# Side-chain changes in a minibinder against a Streptomyces ASCH domain

The target is an ASCH domain-containing protein from Streptomyces, and the sequence used may be just one domain of it.

Target sequence: MKALTVHQPWADAIAYGGKRIENRSWTPPAAAVGSTILIHAGKTFDPTARFVITDWKALDNWPDARGAIIATAVLAGHHRADGCCAPWGDARGHHWQLTDVQPLTEPVPCRGAQRLWTPGVAVQAIRTA

The starting binder has 63 residues and three helices: NEEEIEKVFEVLKGYSKKTLIKFALRIASYTLAELKDKGGDIEDPEVKQLMRNLIRMLKFVFQ

In silico complex, binder last:
């Protein structure tokens, strides 16, 4: 099972905020499409997120876990951005489409990596509650 | 809202100009997507809010 590292608060936006479009300058491997992936919250917080996420009450109430797996999702597809998928999709690059998002009962601490990466064996056995 | 924006700018003081330009471009990208979603309506409230945020960011970067 592959993981994708996402900066906060965008990882919480996926897990708790209804974000189903992830913006990337690159497309996933064909083998990953239709598979379940782990949403890993990185150590970095995007300081400009408040300029885009305007529901600050929701943003301020999210758990803000860092360096941990926080959810599973199905990578259902992807497409080139074309002024679509607002408010979560931007106008550039590629939109990754996520479905069946399931927050974990407890975050699972682990280090992240670039792109789609494979976590350790113990982490690969993670299931939602 | 203005107090929360000021807190963001305090954090942004720690970034290079190159990085701040990248942030501004990302905010612009979201703004353009919203504008297109709203049929080019520059008076739409969501578009106007994103445009205000973009202008604030640009003023900060190039002040």

The site has two main parts. Target D46, P47, T48, R50, F51, V52 and W56 form a partly hydrophobic surface that meets all three binder helices, while the target loop from D82 to R92 lies along binder helix 2. All structures and outcomes here are computed, and none has been checked by experiment.

Each round alters the running best, initially the starting binder, and is compared with it. Changes carry forward only where stated. Residues belong to the binder unless marked as the target's.

## Round 1: F to W at position 9, L to R at 25, L to F at 32, L to Q at 50

Predicted binding is greatly reduced, and the binder cannot be placed reliably. F9 in helix 1 had rested on target F51, while the leucines of helices 2 and 3 only grazed the target. Added bulk or polarity may disturb packing between the helices, but no change can be singled out.

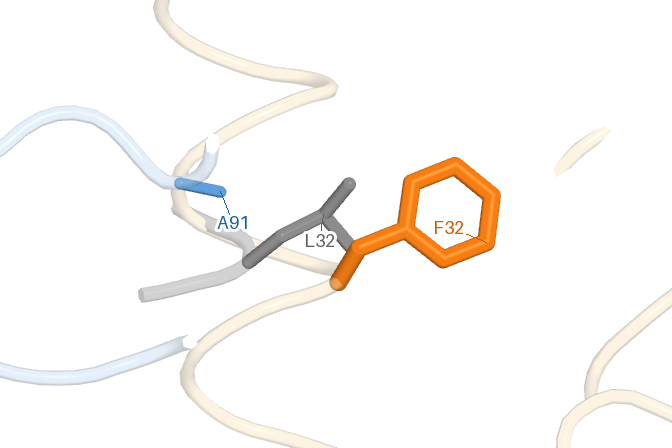
L to F at position 32 beside target A91, with the old side chain gray, the new one orange and the target blue. The close-ups each come from a single predicted structure, whose polar contacts are dashed; the text goes by what most predictions agree on, which may be fewer bonds.

## Round 2: N to Q at position 1, E to Y at 4, L to V at 12, Y to Q at 15

This set is predicted to destabilize the complex severely, leaving its arrangement uncertain. In and around helix 1, N1 and E4 had touched target W56, with E4 also pairing with target R50. L12 and Y15 had covered target P47. Losing both a charge pair and hydrophobic cover could explain the result.

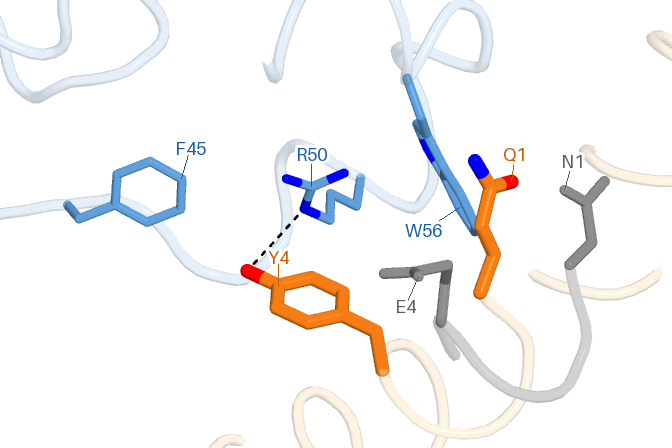
E to Y at position 4 and N to Q at 1, with target F45, R50 and W56.

## Round 3: D to S at position 37

Predicted binding is essentially unchanged. D37, late in helix 2, lay against target A86, whereas serine makes no lasting contact. Elsewhere L12 moves from target P47 and T48 to target F51, and R26 gains a salt bridge to target D90. The aspartate appears dispensable.

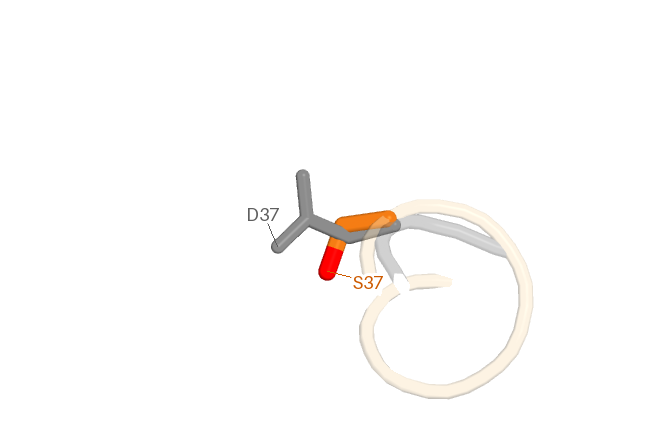
D to S at position 37, with the old binder laid onto the new pose and no target residue near enough to draw.

## Round 4: N to R at position 53

Predicted binding is improved, and this becomes the running best. Like asparagine, the arginine in helix 3 lies against target F51 and hydrogen-bonds to its backbone. V11 now reaches target P47 and Y30 reaches target W10, while R26 loses its hydrogen bond to target T48. Since position 53 keeps the same contacts, the benefit may be indirect.

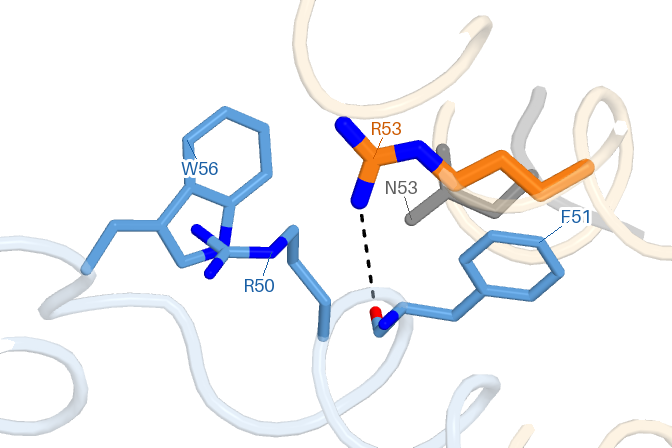
N to R at position 53, with target R50, F51 and W56.

## Round 5: I to F at position 5, Y to F at 30, D to S at 37, R to N at 53

Together these changes are predicted to stabilize the complex, and all four enter the running best. F5 in helix 1 keeps the isoleucine's contacts with target F51 and W56, now with an aromatic ring that may suit those aromatic neighbors. F30 in helix 2 gives up the tyrosine's hydrogen bond to target N23 and its contact with target W10, but stays on target V52, W88, G89 and D90.

S37 only brushes the target loop, and the restored N53 still bonds to the backbone of target F51. L12 and M57 join the packing around that residue, L50 reaches target V52, and E4 loses its salt bridge to target R50. Better hydrophobic packing is a plausible cause, though the credit belongs to the set.

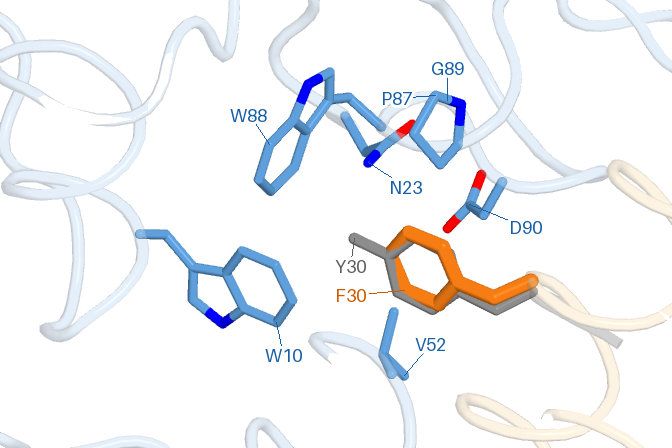
Y to F at position 30, with target W10, N23, V52 and P87 to D90.

## Round 6: L to D at position 12, F to V at 23, A to S at 33, N to I at 53

The combination is predicted to be very harmful, and no dependable complex emerges. Aspartate puts a charge where L12 covered target P47 and F51, and valine shrinks the helix 2 side chain on target P47 and T48. Serine adds a hydroxyl near target D90 and A91, while isoleucine has no side-chain donor for the backbone of target F51. Any of these could contribute.

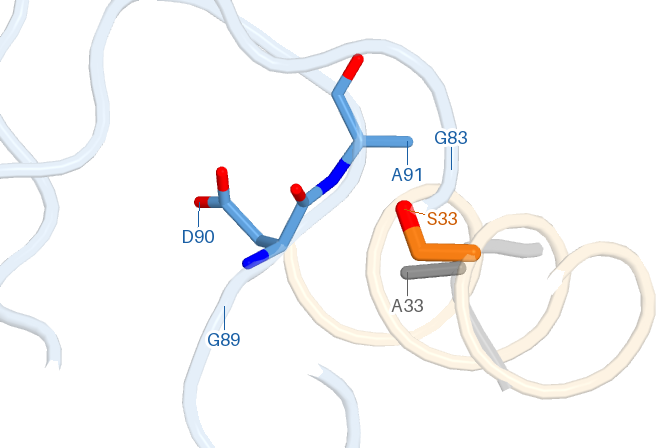
A to S at position 33, laid onto the earlier pose, with target G83, G89, D90 and A91.

## Round 7: E to Q at position 46, L to I at 58, K to R at 59

Predicted binding stays about the same. Of these helix 3 positions, only 46 gains a contact, as glutamine hydrogen-bonds to target T54. A33 meanwhile loses touch with target A91. The added bond comes with no clear net benefit.

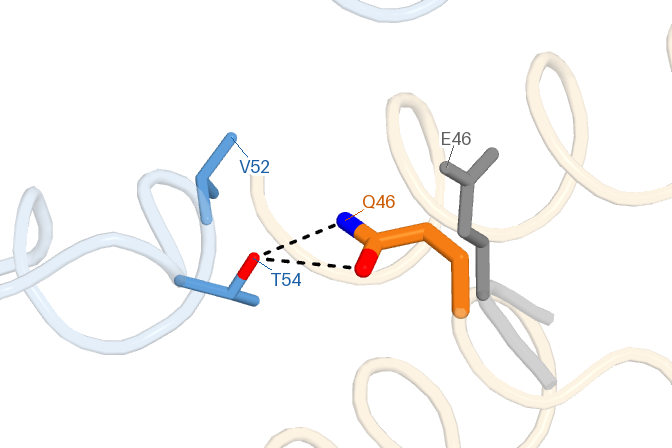
E to Q at position 46, with target V52 and T54.

## Round 8: L to I at position 58

On its own, this change is predicted to be harmless, with no real gain. Neither isomer holds a contact with the target from this point in helix 3, which probably explains the tolerance. A33 again slips off target A91.

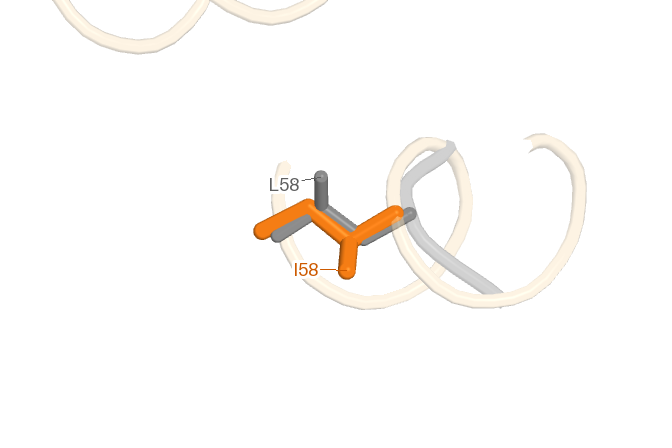
L to I at position 58, with no target residue near enough to draw.

## Round 9: F to I at position 5, L to K at 25, K to E at 36, M to F at 57

Predicted binding falls sharply, with no trustworthy placement. K36 in helix 2 had hydrogen-bonded to the backbone of target D82. Glutamate cannot donate that bond and may repel the aspartate. The set also alters two side chains on target F51, at positions 5 and 57, and adds charge at position 25 near target R92, so the cause remains open.

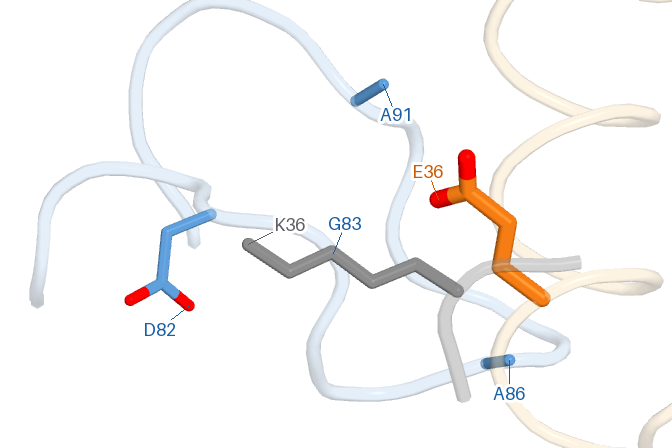
K to E at position 36, laid onto the earlier pose, with target D82, G83, A86 and A91.

## Round 10: F to H at position 23, A to F at 33, L to A at 50

These changes are predicted to destabilize the complex greatly. H23 hydrogen-bonds to target T48 but lacks the phenylalanine's contact with target P47. F33 rests on target A86 and P87 instead of target D90 and A91, suggesting that the ring does not fit the alanine's space. A50 falls short of target V52, and L12 leaves target P47 and F51.

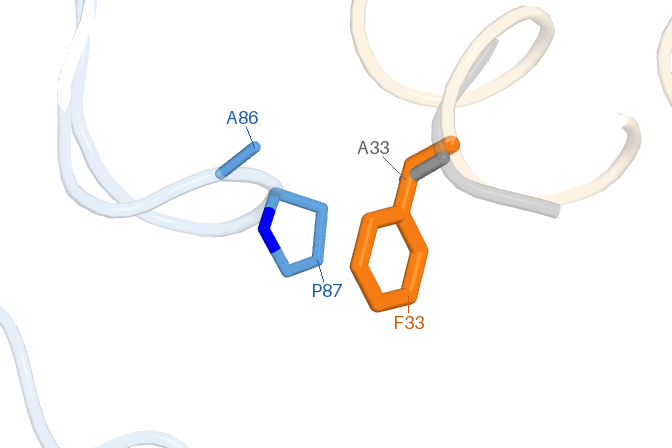
A to F at position 33, with the old binder laid onto the new pose, beside target A86 and P87.

## Round 11: V to K at position 8

This single change is predicted to be very harmful. V8 in helix 1 sat against target R50 and F51. Lysine reaches target W56 and forms a salt bridge with target D60, but it leaves target F51 and brings a positive charge close to target R50. Repulsion and lost hydrophobic packing probably outweigh the new bridge.

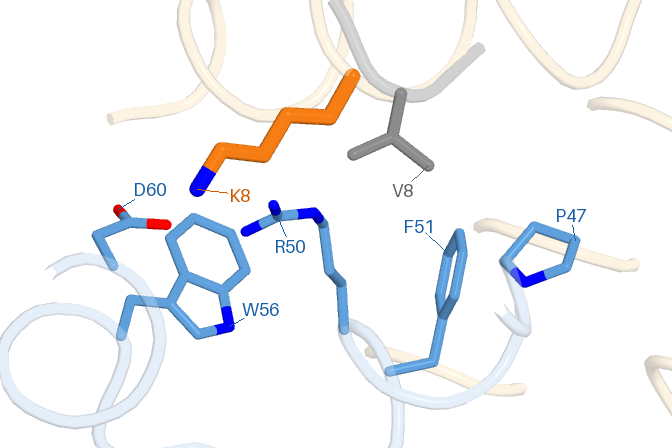
V to K at position 8, with target P47, R50, F51, W56 and D60.

## Round 12: F to N at position 23, R to M at 26, A to I at 33, L to A at 50

Predicted binding is much reduced, and the binder finds no reliable position. In helix 2, methionine cannot keep the salt bridge from R26 to target D46, and isoleucine may crowd target D90 and A91. Asparagine and alanine offer less hydrophobic surface to target P47 and V52, respectively. These effects cannot be separated.

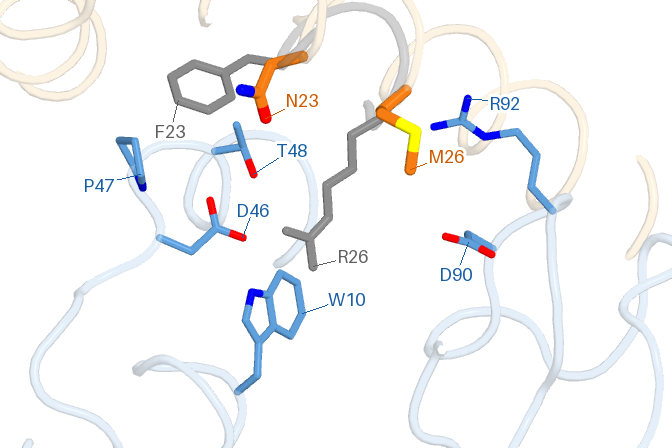
R to M at position 26 and F to N at 23, laid onto the earlier pose, with target D46, P47, T48, D90 and R92.

## Round 13: A to G at position 33

Removing one methyl group is predicted to destabilize the complex severely. Alanine fitted against target D90 and A91, whereas glycine merely skims target A86, and F30 loses target G89. The methyl probably helps seat helix 2 on the loop, and glycine may also loosen the helix itself.

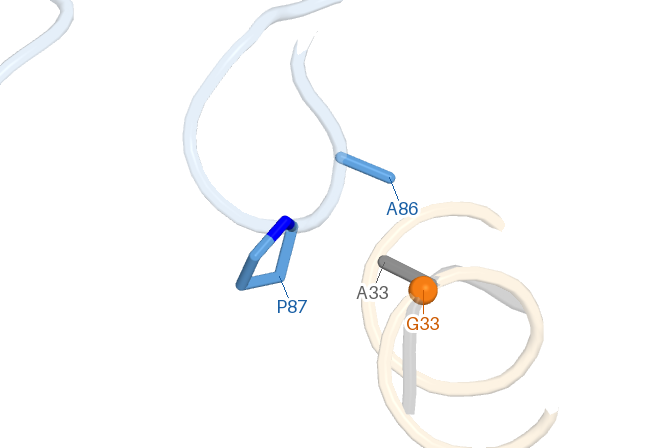
A to G at position 33, with the old binder laid onto the new pose, beside target A86 and P87.

## Round 14: E to D at position 4, F to H at 23, R to Q at 26, L to A at 50

A large reduction in binding is predicted, and the complex is poorly defined. Aspartate shortens the side chain on target W56, and glutamine removes the charge that paired with target D46. H23 and A50 recur from round 10, this time with A33 intact, which suggests that they may carry a cost of their own without proving it.

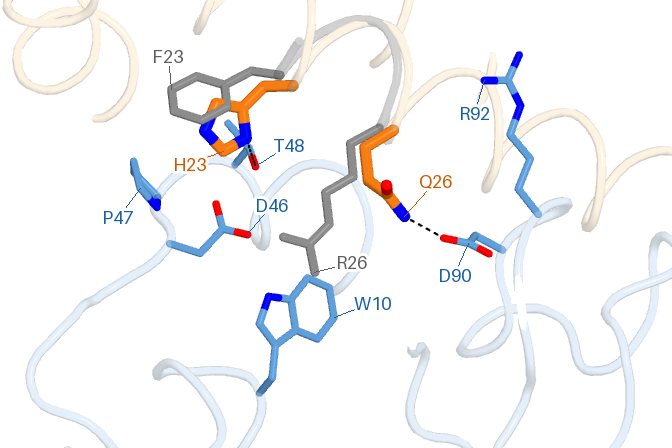
F to H at position 23 and R to Q at 26, with target D46, P47, T48, D90 and R92.

## Round 15: F to N at position 5, I to V at 27, A to E at 33, N to F at 53

The set is predicted to be strongly harmful and yields no credible arrangement. F5, I27 and N53, one from each helix, had all touched target F51. Their replacements are respectively more polar, shorter and unable to donate a side-chain hydrogen bond. Glutamate at position 33 could also repel target D90.

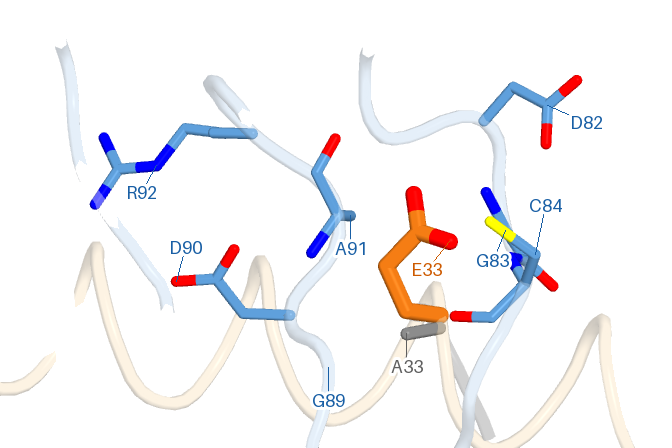
A to E at position 33, laid onto the earlier pose, with target D82 to C84 and G89 to R92.

## Round 16: N to L at position 1, F to L at 23, A to G at 33

Predicted binding drops steeply, and the binder's placement is uncertain. The terminal N1 hardly met target W56, while F23 covered target P47 and T48. G33 was costly alone in round 13 and may be enough to explain this, so little can be concluded about either leucine.

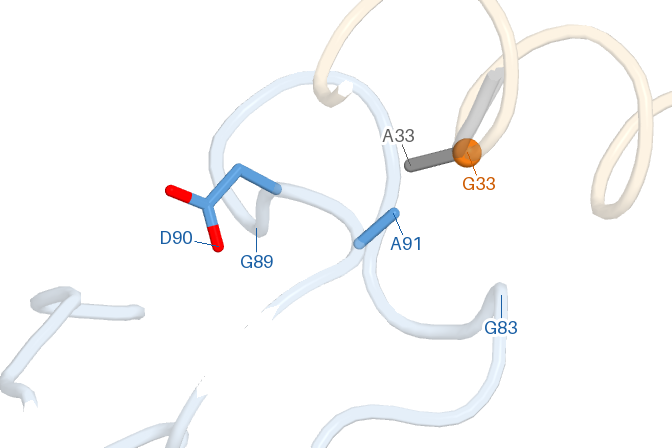
A to G at position 33, laid onto the earlier pose, with target G83, G89, D90 and A91.

## Round 17: F to M at position 9, S to V at 37, N to Y at 53

Predicted binding is reduced. M9 loses the phenylalanine's contact with target F51, and Y53 touches that residue without bonding to its backbone. V37 gains packing on target C84 and A86, but K36 loses its backbone bond to target D82. F5 also leaves target W56, and L12 leaves target F51. The losses around the target's aromatic residues seem to outweigh the added loop contact.

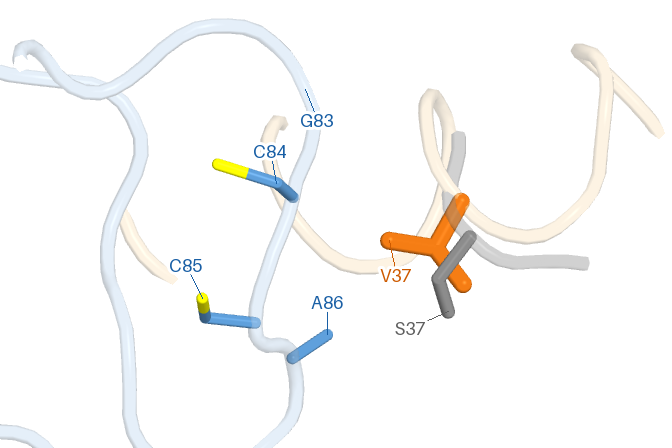
S to V at position 37, with target G83 to A86.

## Round 18: F to H at position 9, R to Q at 26, F to L at 30, E to D at 34

These changes are predicted to destabilize the complex heavily, leaving no convincing pose. Histidine brings polarity to the contact with target F51, glutamine forfeits the salt bridge to target D46, and leucine replaces the ring spanning target V52 and W88 to D90. E34 in helix 2 only skirted target A86 and P87, so the other changes are likelier causes.

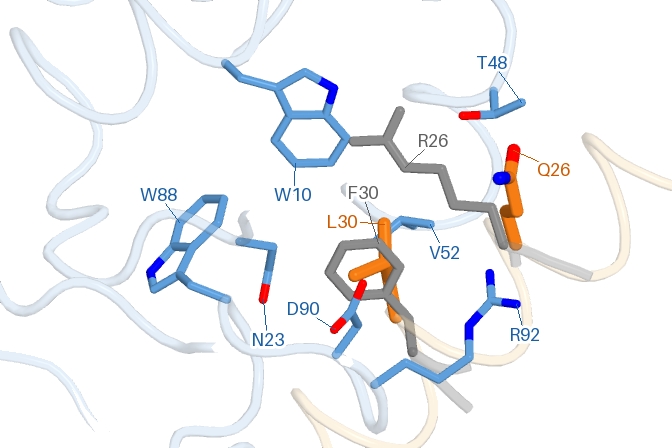
F to L at position 30 and R to Q at 26, laid onto the earlier pose, with target W10, N23, T48, V52, W88, D90 and R92.

## Round 19: K to E at position 7, T to V at 31, K to R at 59

The trio is predicted to be helpful and joins the running best. The positions lie in helices 1, 2 and 3, and none holds a target contact before or after, so contacts do not explain the gain. Valine might improve the binder's internal packing, or glutamate its charge balance, but neither is tried alone.

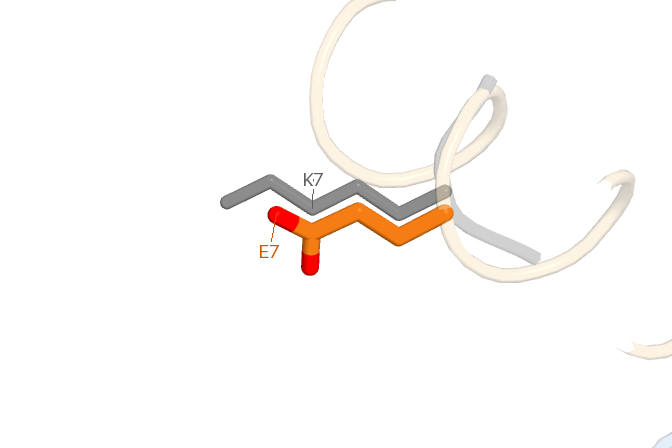
K to E at position 7, with no target residue near enough to draw.

## The overall best design

The round 19 design is the best, with predicted binding greatly improved over the start and a confidently modelled interface. It carries F5, F30 and S37 from round 5, plus E7, V31 and R59. Position 53 is back to its original asparagine.

Final sequence: NEEEFEEVFEVLKGYSKKTLIKFALRIASFVLAELKSKGGDIEDPEVKQLMRNLIRMLRFVFQ

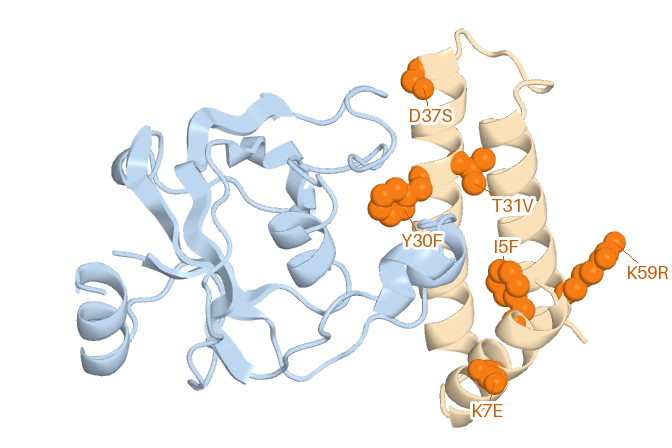
The final complex, with the target pale blue, the binder pale orange and side chains that differ from the start as orange spheres.

## What this target wants from a binder

The predictions favor a hydrophobic surround for target F51, supplied by F5, V8, F9, L12, I27 and M57. It extends to target W56 through F5, to target P47 through L12, Y15 and F23, and to target V52 through F30 and L50. Position 53 appears to suit a hydrogen-bond donor for the backbone of target F51, either asparagine or arginine.

Along helix 2, the favored designs have an aromatic ring at position 30 and alanine at 33, against the target loop around D90. S29 hydrogen-bonds to the backbone of target A91, and the positive R26 and K36 meet target D46 and D82. Positions 37 and 58 tolerate the single changes tried.

The clearest things to avoid are lysine at position 8 and glycine at 33, each predicted to be very harmful alone. Evidence from combined changes also argues, less firmly, against bulk at 33, smaller or polar residues in the hydrophobic patch, and removing the positive charge at 26 or 36. An extra salt bridge or hydrogen bond does not by itself ensure better predicted binding.